How can an antibody grip a surface where exposed aliphatic side chains lie among histidines, acids and bases? It has to cover the greasy patches without leaving polar groups stripped of water and short of partners. The target posing this problem is a winged helix-turn-helix domain-containing protein from Nitrincola.

Target sequence: MTDTYHSTDLSLTAQRSRLLKHFVIIGHVSTIEARDELNIMHPAGRVMELRDAGFIIPMVWEWQDDHNGRPHKIGRYHYFGARACLRKRLAEVLA

Starting antibody Fv: VH: EVQLQQSGAELVKPGASVKLSCKASGYTFTDYHMHWVKQRPGQGLEWIGLIVPRLEVAYYNEKFKTRATLTVDKSSSTAYMQLSSLTSEDSAVYYCARIDPPSRYNYLDVWGTGTTVTVSS VL: QIVLTQSPALMAASPGEKVTITCSVSSSVRYSYLHWYQQKSETSPKPWIYGTSNLASGVPIRFSGSGSGTSYSLTISSLEAEDAATYYCQQFPRYVLTFGGGTKLEIK

Predicted structure:
Amino acid sequence: MTDTYHSTDLSLTAQRSRLLKHFVIIGHVSTIEARDELNIMHPAGRVMELRDAGFIIPMVWEWQDDHNGRPHKIGRYHYFGARACLRKRLAEVLA
Amino acid sequence: EVQLQQSGAELVKPGASVKLSCKASGYTFTDYHMHWVKQRPGQGLEWIGLIVPRLEVAYYNEKFKTRATLTVDKSSSTAYMQLSSLTSEDSAVYYCARIDPPSRYNYLDVWGTGTTVTVSS
Amino acid sequence: QIVLTQSPALMAASPGEKVTITCSVSSSVRYSYLHWYQQKSETSPKPWIYGTSNLASGVPIRFSGSGSGTSYSLTISSLEAEDAATYYCQQFPRYVLTFGGGTKLEIK
């Protein structure tokens, strides 16, 4: 079985797990990248739910051009950590 | 000055385990991810995995997942890689190297000095 | 599984010549940058070009990087003897940090 990164599951639990794995491995994601690469329908909502669970995820604004070359301000979320009680959940997501 | 100082050369027998160290200095150890990379003689670079020191969680290349263990000691700013069930194919130079997680580019900006492991009967 | 293929694997060129080495990626991954490392004999690799086209600190301006999608290159506009080294490309696609096979550049 070689399909180790594959999910069309749009459940909120699956979206949060994909986002958390990405945060731990890569360290950050923009709202556009989350939609395009992680199939996260509403990244801000998923991040809010993770913050409520105890994950530390500040956002930084950055400028990116749209398809027409016009600059837009987009959010990039950065992963700074979690409360210690969440380490086991992080290990399970990476398993 | 940012430095990753790795432990000295290891000569080990097949079937044994080895634990390599990588001591970081000149930066805040828990702010960066630590990666491990293998290079066999005359060959290219192969990624083993990473560890997130602040969280003490590791993520591995599937090829190494069953034999490699990445750990850290935050109090000494030291990362470790243990590799078990050694064979001659594990004879290589092993590097630690860091990535700045806030950086959008995710490249290995500082490399350790390397540790040569020789597996011989 | 994403594969990075470098070409040529080995080359030699004379001082002053323009050198181009390539890195082909088996399939494109959006938002994934390609990086280059220089490794001289018996030393650790050093970051050389990051984010496809940005020179790392201390890298001479005769080096440049370009590319997108599945095709990337590193170019030396006028080769100098100190540029003899092995060059590796790298991406981090789908959580598997991946290197090319390397291009060994020698001076004639």

All structures and binding outcomes here are computational estimates, and none has been measured. Numbering runs sequentially along each chain; antibody residues carry VH or VL, and residues without a chain label belong to the target. Each mutant is built on and compared with the template, the best design so far.

What does VH Asn106→Tyr do in CDR-H3?

Prediction: Binding is about unchanged, and the template stays. The ring rests against Ile26, which the asparagine only grazes. The hydrogen bond from the VH Ser103 backbone to His28 disappears, however, perhaps cancelling the gain.

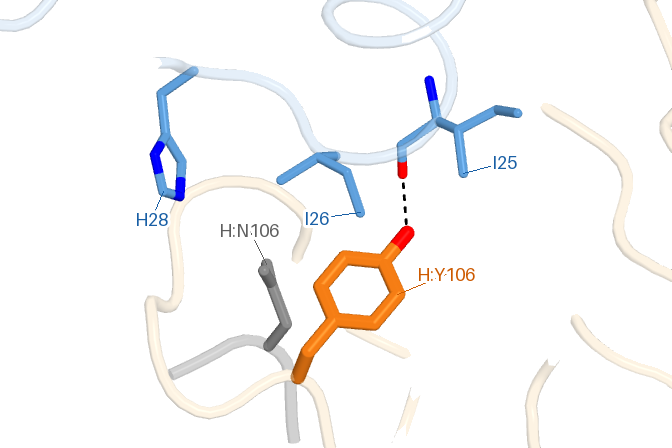
VH Asn106→Tyr beside Ile25, Ile26 and His28, with the old side chain gray, the new one orange and target residues blue. Throughout, dashed lines are the polar contacts of just the one model drawn; the description keeps to bonds found in a majority of the models.

How does VL Tyr31→Leu, in CDR-L1, affect binding?

Prediction: The mutant binds about as tightly and is not kept. Tyrosine lies along Ile32, Glu33, Asp36 and Glu37, hydrogen-bonding to Asp36. Leucine gives up that bond but reaches Tyr5, His22 and Leu38, which suggests that new packing can compensate.

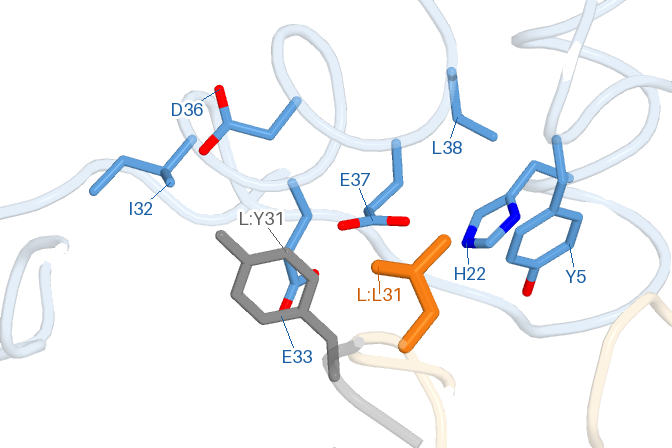
VL Tyr31→Leu with Tyr5, His22, Glu33, Asp36 and Leu38.

What follows from the branched side chain of VH Asn106→Ile?

Prediction: Affinity hardly moves, so the template stands. Asparagine brushes Ile26 and His28, and isoleucine brushes only Ile26, apparently burying little of its added hydrophobic surface.

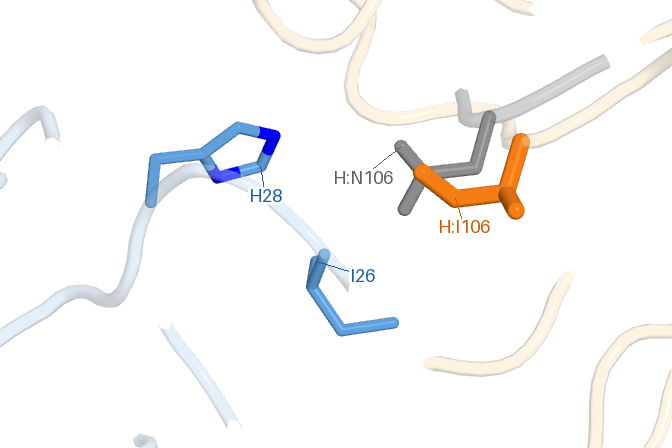
VH Asn106→Ile near Ile26 and His28.

What happens with VH Tyr59→Trp/Ser103→Gly/Arg104→Asp, spanning CDR-H2 and CDR-H3?

Prediction: This mutant is expected to bind more weakly and is dropped. It adopts a different pose, with tryptophan against Leu20 and Lys21, whereas tyrosine covers Lys21, Ile25 and Leu94. CDR-H3 loses its hydrogen bond to His28 and its salt bridge to Glu62. With the whole interface rearranged, no single mutation can be blamed.

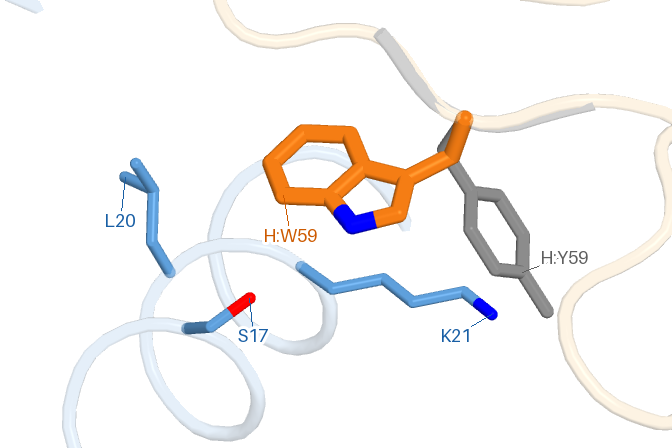
VH Tyr59→Trp with Ser17, Leu20 and Lys21, the old binder superimposed on the new pose.

How does VH Arg54→Lys/Ala58→Ile/Asn106→Leu compare?

Prediction: It binds much like the template, which remains. In CDR-H2, lysine loses the arginine's hydrogen bond to the Phe80 backbone, and isoleucine, like alanine, scarcely reaches Leu94. Leucine settles against Ile26, so a small gain may balance a small loss.

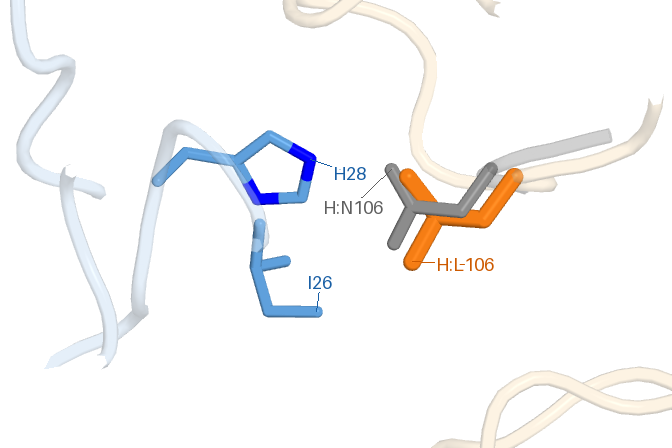
VH Asn106→Leu beside Ile26 and His28.

Suppose CDR-L1 carries VL Arg30→His/Tyr31→Trp. What changes?

Prediction: Binding stays level, and neither mutation is retained. Histidine trades the Asp36 salt bridge for contact with Glu33. Tryptophan also leaves Asp36, spreading toward Tyr5, His22, Ile26 and His28. Elsewhere VL Arg94 pairs with Asp3 while VH Ser103 loses its bond to His28, so the contacts seem redistributed without net benefit.

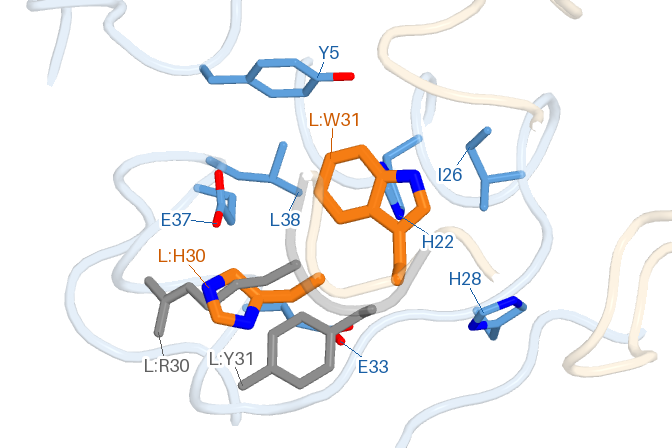
VL Arg30→His/Tyr31→Trp with Tyr5, His22, Ile26, Glu33 and Glu37, the old binder superimposed on the new pose.

What is the effect of VL Arg30→Val/Tyr95→Phe?

Prediction: The pair binds more weakly and is set aside. In CDR-L3, phenylalanine keeps the tyrosine's place among Tyr5, Lys21, His22, Ile25 and Ile26 but has no hydroxyl to offer His22. Valine meets Glu37 instead of pairing with Asp36, and VL Tyr31 also lets go of Asp36. Polar losses in either loop could be responsible.

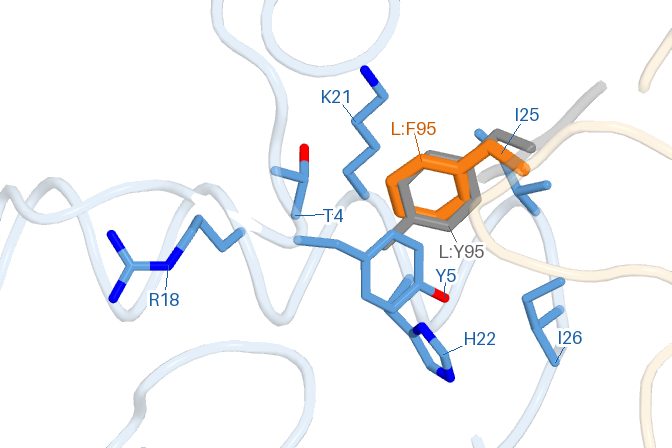
VL Tyr95→Phe among Tyr5, Lys21, His22, Ile25 and Ile26.

How does VH Arg104→Pro/VL Phe92→Tyr fare?

Prediction: Weaker binding is expected, leaving the template in place. Proline cannot form the Glu62 salt bridge and only skims His28 and Arg76. In CDR-L3, tyrosine keeps the phenylalanine's contact with Ile26 but not with Ile25, possibly because a hydroxyl suits this greasy patch poorly. The effects cannot be separated.

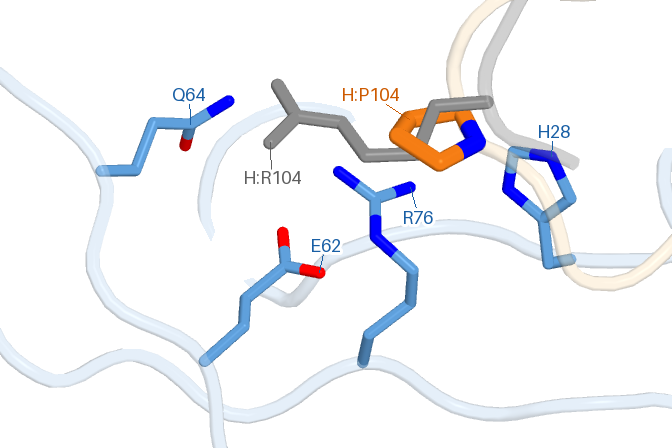
VH Arg104→Pro with His28, Glu62 and Arg76.

What about VL Tyr31→Phe/Phe92→Lys?

Prediction: The mutant is computed to bind far more weakly and is discarded. The new phenylalanine stays by Ile32 and Glu33 and reaches Gln64, but cannot hydrogen-bond to Asp36. Lysine loses Ile25 and brings a charged side chain against Ile26. Since leucine at VL 31 manages without the Asp36 bond, desolvating the lysine is a plausible cost, though it is not tested alone.

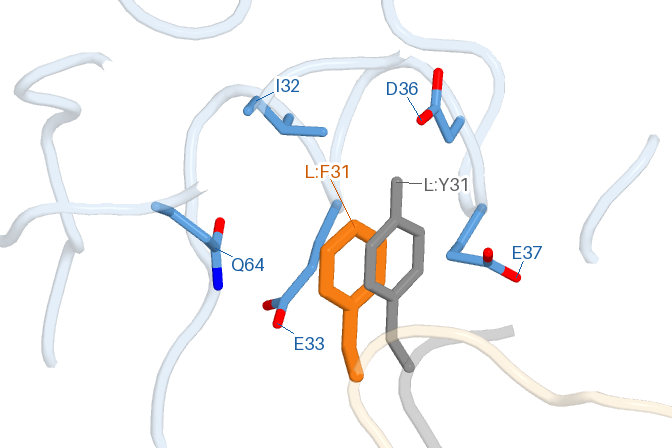
VL Tyr31→Phe with Ile32, Glu33, Asp36 and Gln64.

Where does VH Val57→Leu/VL Arg30→Lys/VL Phe92→Leu lead?

Prediction: It binds more tightly and becomes the template. In CDR-H2, valine reaches only Leu94, whereas the longer leucine lies along the helix at Arg87, Leu90, Ala91 and Leu94. VH Glu56 gains a backbone hydrogen bond to Arg87, and VH Lys74 no longer sits near that like charge. The VL mutations give up the Asp36 salt bridge and the contact with Ile25, so the VH leucine is the likeliest, though unproven, source of the gain.

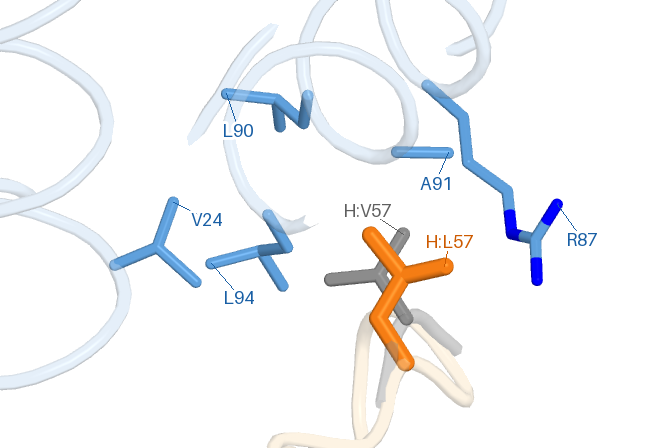
VH Val57→Leu with Arg87, Leu90, Ala91 and Leu94.

On this template, what does VH Arg104→Val do?

Prediction: There is little change in binding, and arginine stays. Valine loses the Glu62 salt bridge but fits against His28 and Arg76 and removes a positive charge from beside Arg76. The arginine's attraction may therefore be largely offset by repulsion.

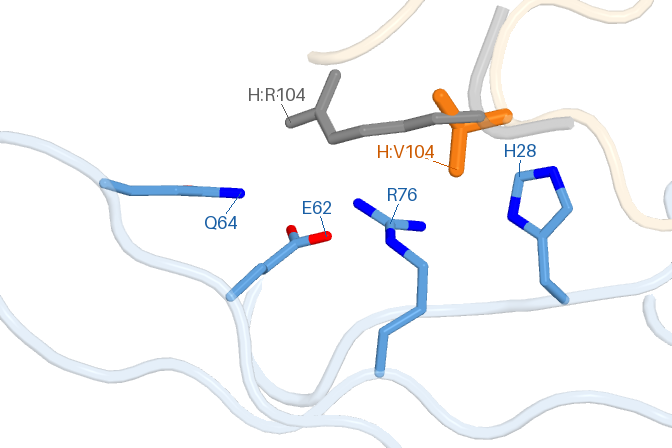
VH Arg104→Val with His28, Glu62 and Arg76.

What results from VH Tyr59→Lys/VL Leu92→Tyr/VL Tyr95→Met?

Prediction: Binding is far weaker, and the template is unchanged. Lysine keeps Ile25 but loses Lys21, a like charge. Methionine occupies much of the old ring's site without bonding to His22, while VL 92 still touches Ile26. VH Leu57 also slips off Arg87 and Leu90. Removing both tyrosines plausibly loosens the hold around Lys21 and Ile25, despite a new backbone bond from VH Pro102 to His78.

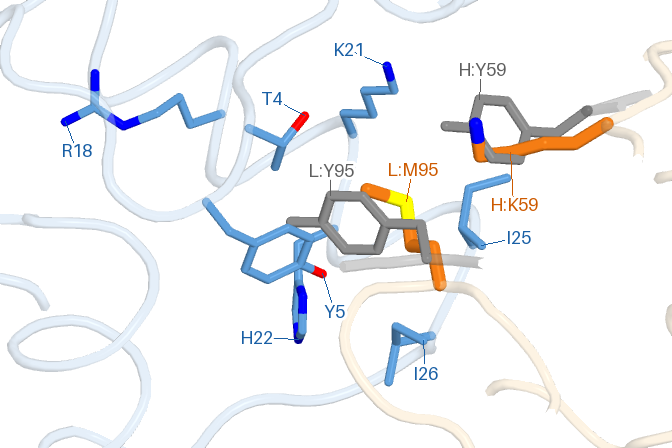
VL Tyr95→Met and VH Tyr59→Lys with Tyr5, Lys21, His22 and Ile25.

How does binding respond to VH Ala58→Ser/VL Leu92→Phe?

Prediction: The mutant is expected to bind more tightly, and both mutations enter the template. The restored phenylalanine spans Ile25 and Ile26, where leucine meets only Ile26. Serine, like alanine, hardly touches Leu94, and VH His33 loses a hydrogen bond to the Val24 backbone. The ring's wider coverage is the more evident explanation, although serine may contribute.

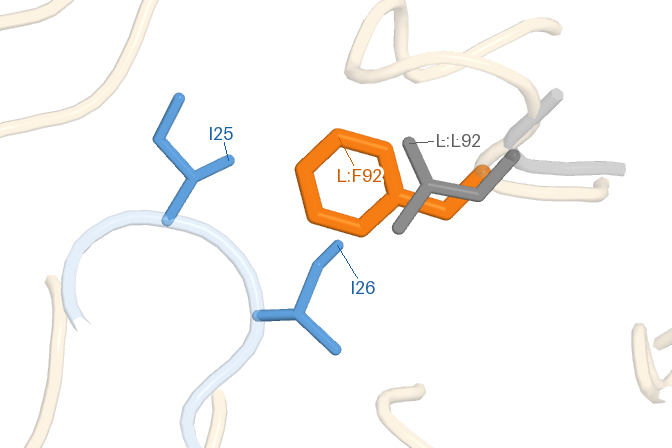
VL Leu92→Phe beside Ile25 and Ile26.

What does VH Pro102→His do in CDR-H3?

Prediction: Binding tightens, and the histidine is carried forward. Proline merely brushes His28 and His78, while histidine hydrogen-bonds to His78 and nestles against it and Phe80. A polar ring seems well matched to these aromatic neighbours. The mutation also brings a bond from VH His33 to the Ile25 backbone and contact between VH Leu55 and Val24.

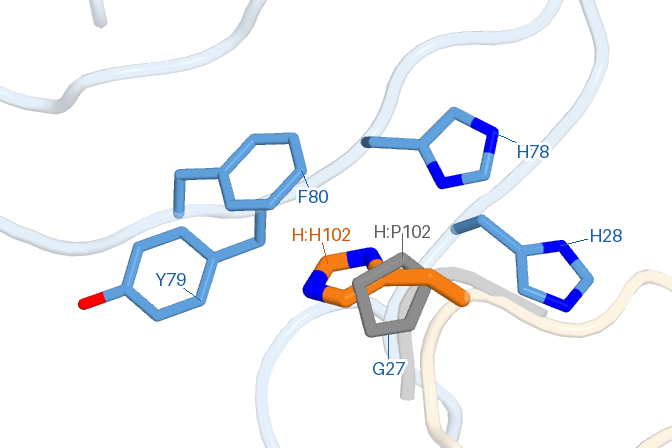
VH Pro102→His with His28, His78 and Phe80.

What comes of VH Leu57→His/VL Val29→Trp/VL Tyr95→Leu?

Prediction: This combination binds more weakly and is not adopted. Histidine retains only Leu94 of the helical patch, and leucine loses His22, while tryptophan in CDR-L1 makes fuller contact with Glu37. The pose shifts, and VH His102 now holds His78 only through a backbone bond. The new contacts apparently fail to repay these losses.

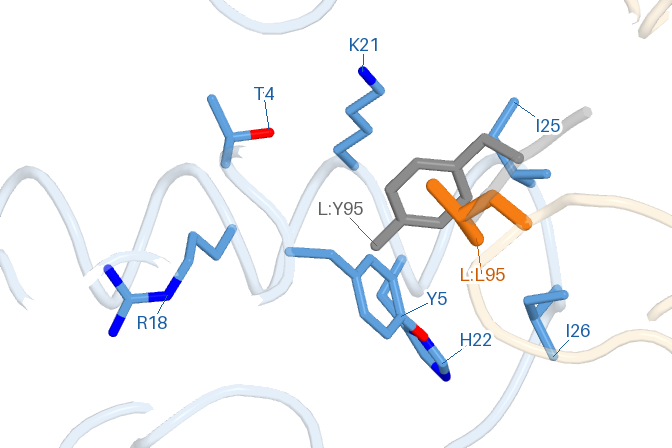
VL Tyr95→Leu among Tyr5, Lys21, His22, Ile25 and Ile26.

How does VH Leu57→Ile/VL Tyr31→Lys behave?

Prediction: It is modelled to bind more weakly, so the template holds. Isoleucine keeps Leu90, Ala91 and Leu94 but misses Arg87. Lysine finds no lasting partner despite the nearby acids, forfeiting the tyrosine's packing and its bond to Asp36. Hydrogen bonds from VH Leu55 to Arg87 and from VH His102 to His78 also vanish; either mutation may contribute.

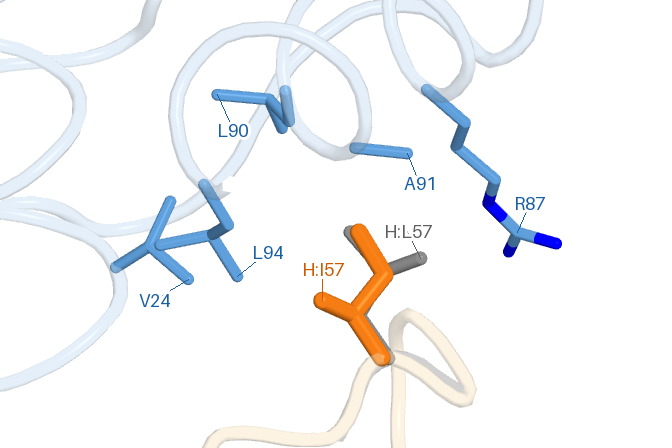
VH Leu57→Ile with Arg87, Leu90, Ala91 and Leu94.

The best design overall carries VH Val57→Leu/Ala58→Ser/Pro102→His and VL Arg30→Lys. It is predicted to bind far more tightly than the starting Fv, with a confidently modelled interface.

Final sequence: VH: EVQLQQSGAELVKPGASVKLSCKASGYTFTDYHMHWVKQRPGQGLEWIGLIVPRLELSYYNEKFKTRATLTVDKSSSTAYMQLSSLTSEDSAVYYCARIDPHSRYNYLDVWGTGTTVTVSS VL: QIVLTQSPALMAASPGEKVTITCSVSSSVKYSYLHWYQQKSETSPKPWIYGTSNLASGVPIRFSGSGSGTSYSLTISSLEAEDAATYYCQQFPRYVLTFGGGTKLEIK

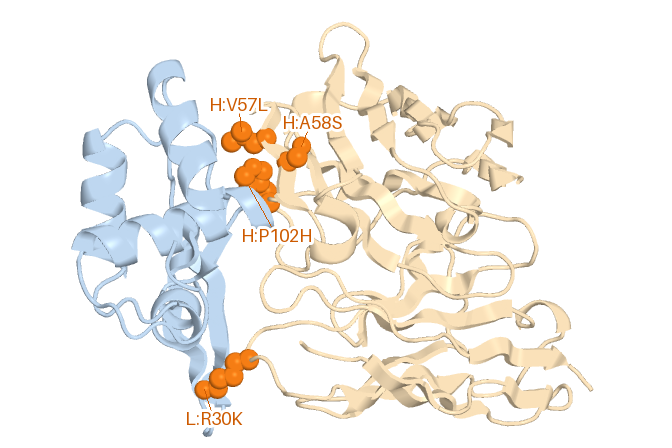
The final complex, with the target pale blue, the binder pale orange and side chains that differ from the start as orange spheres.

For this target, the predictions favor hydrophobic cover on the helices, edged with hydrogen-bonding rings. That means leucine at VH 57 along the stretch from Arg87 to Leu94, phenylalanine at VL 92 against Ile26, and tyrosines at VH 59 and VL 95 around Lys21 and Ile25, with VL Tyr95 bonding to His22. These preferences are inferred from combined mutations; only histidine at VH 102, facing His78 and Phe80, shows its benefit in isolation.

There is more latitude at VH 106, at VH 104, where valine matches arginine, and at VL 31, where leucine or tryptophan can stand in for tyrosine. The predictions discourage combinations that put lysine at the packing positions VH 59, VL 31 or VL 92, add a hydroxyl to the ring at VL 92, or take tyrosine away from VL 95.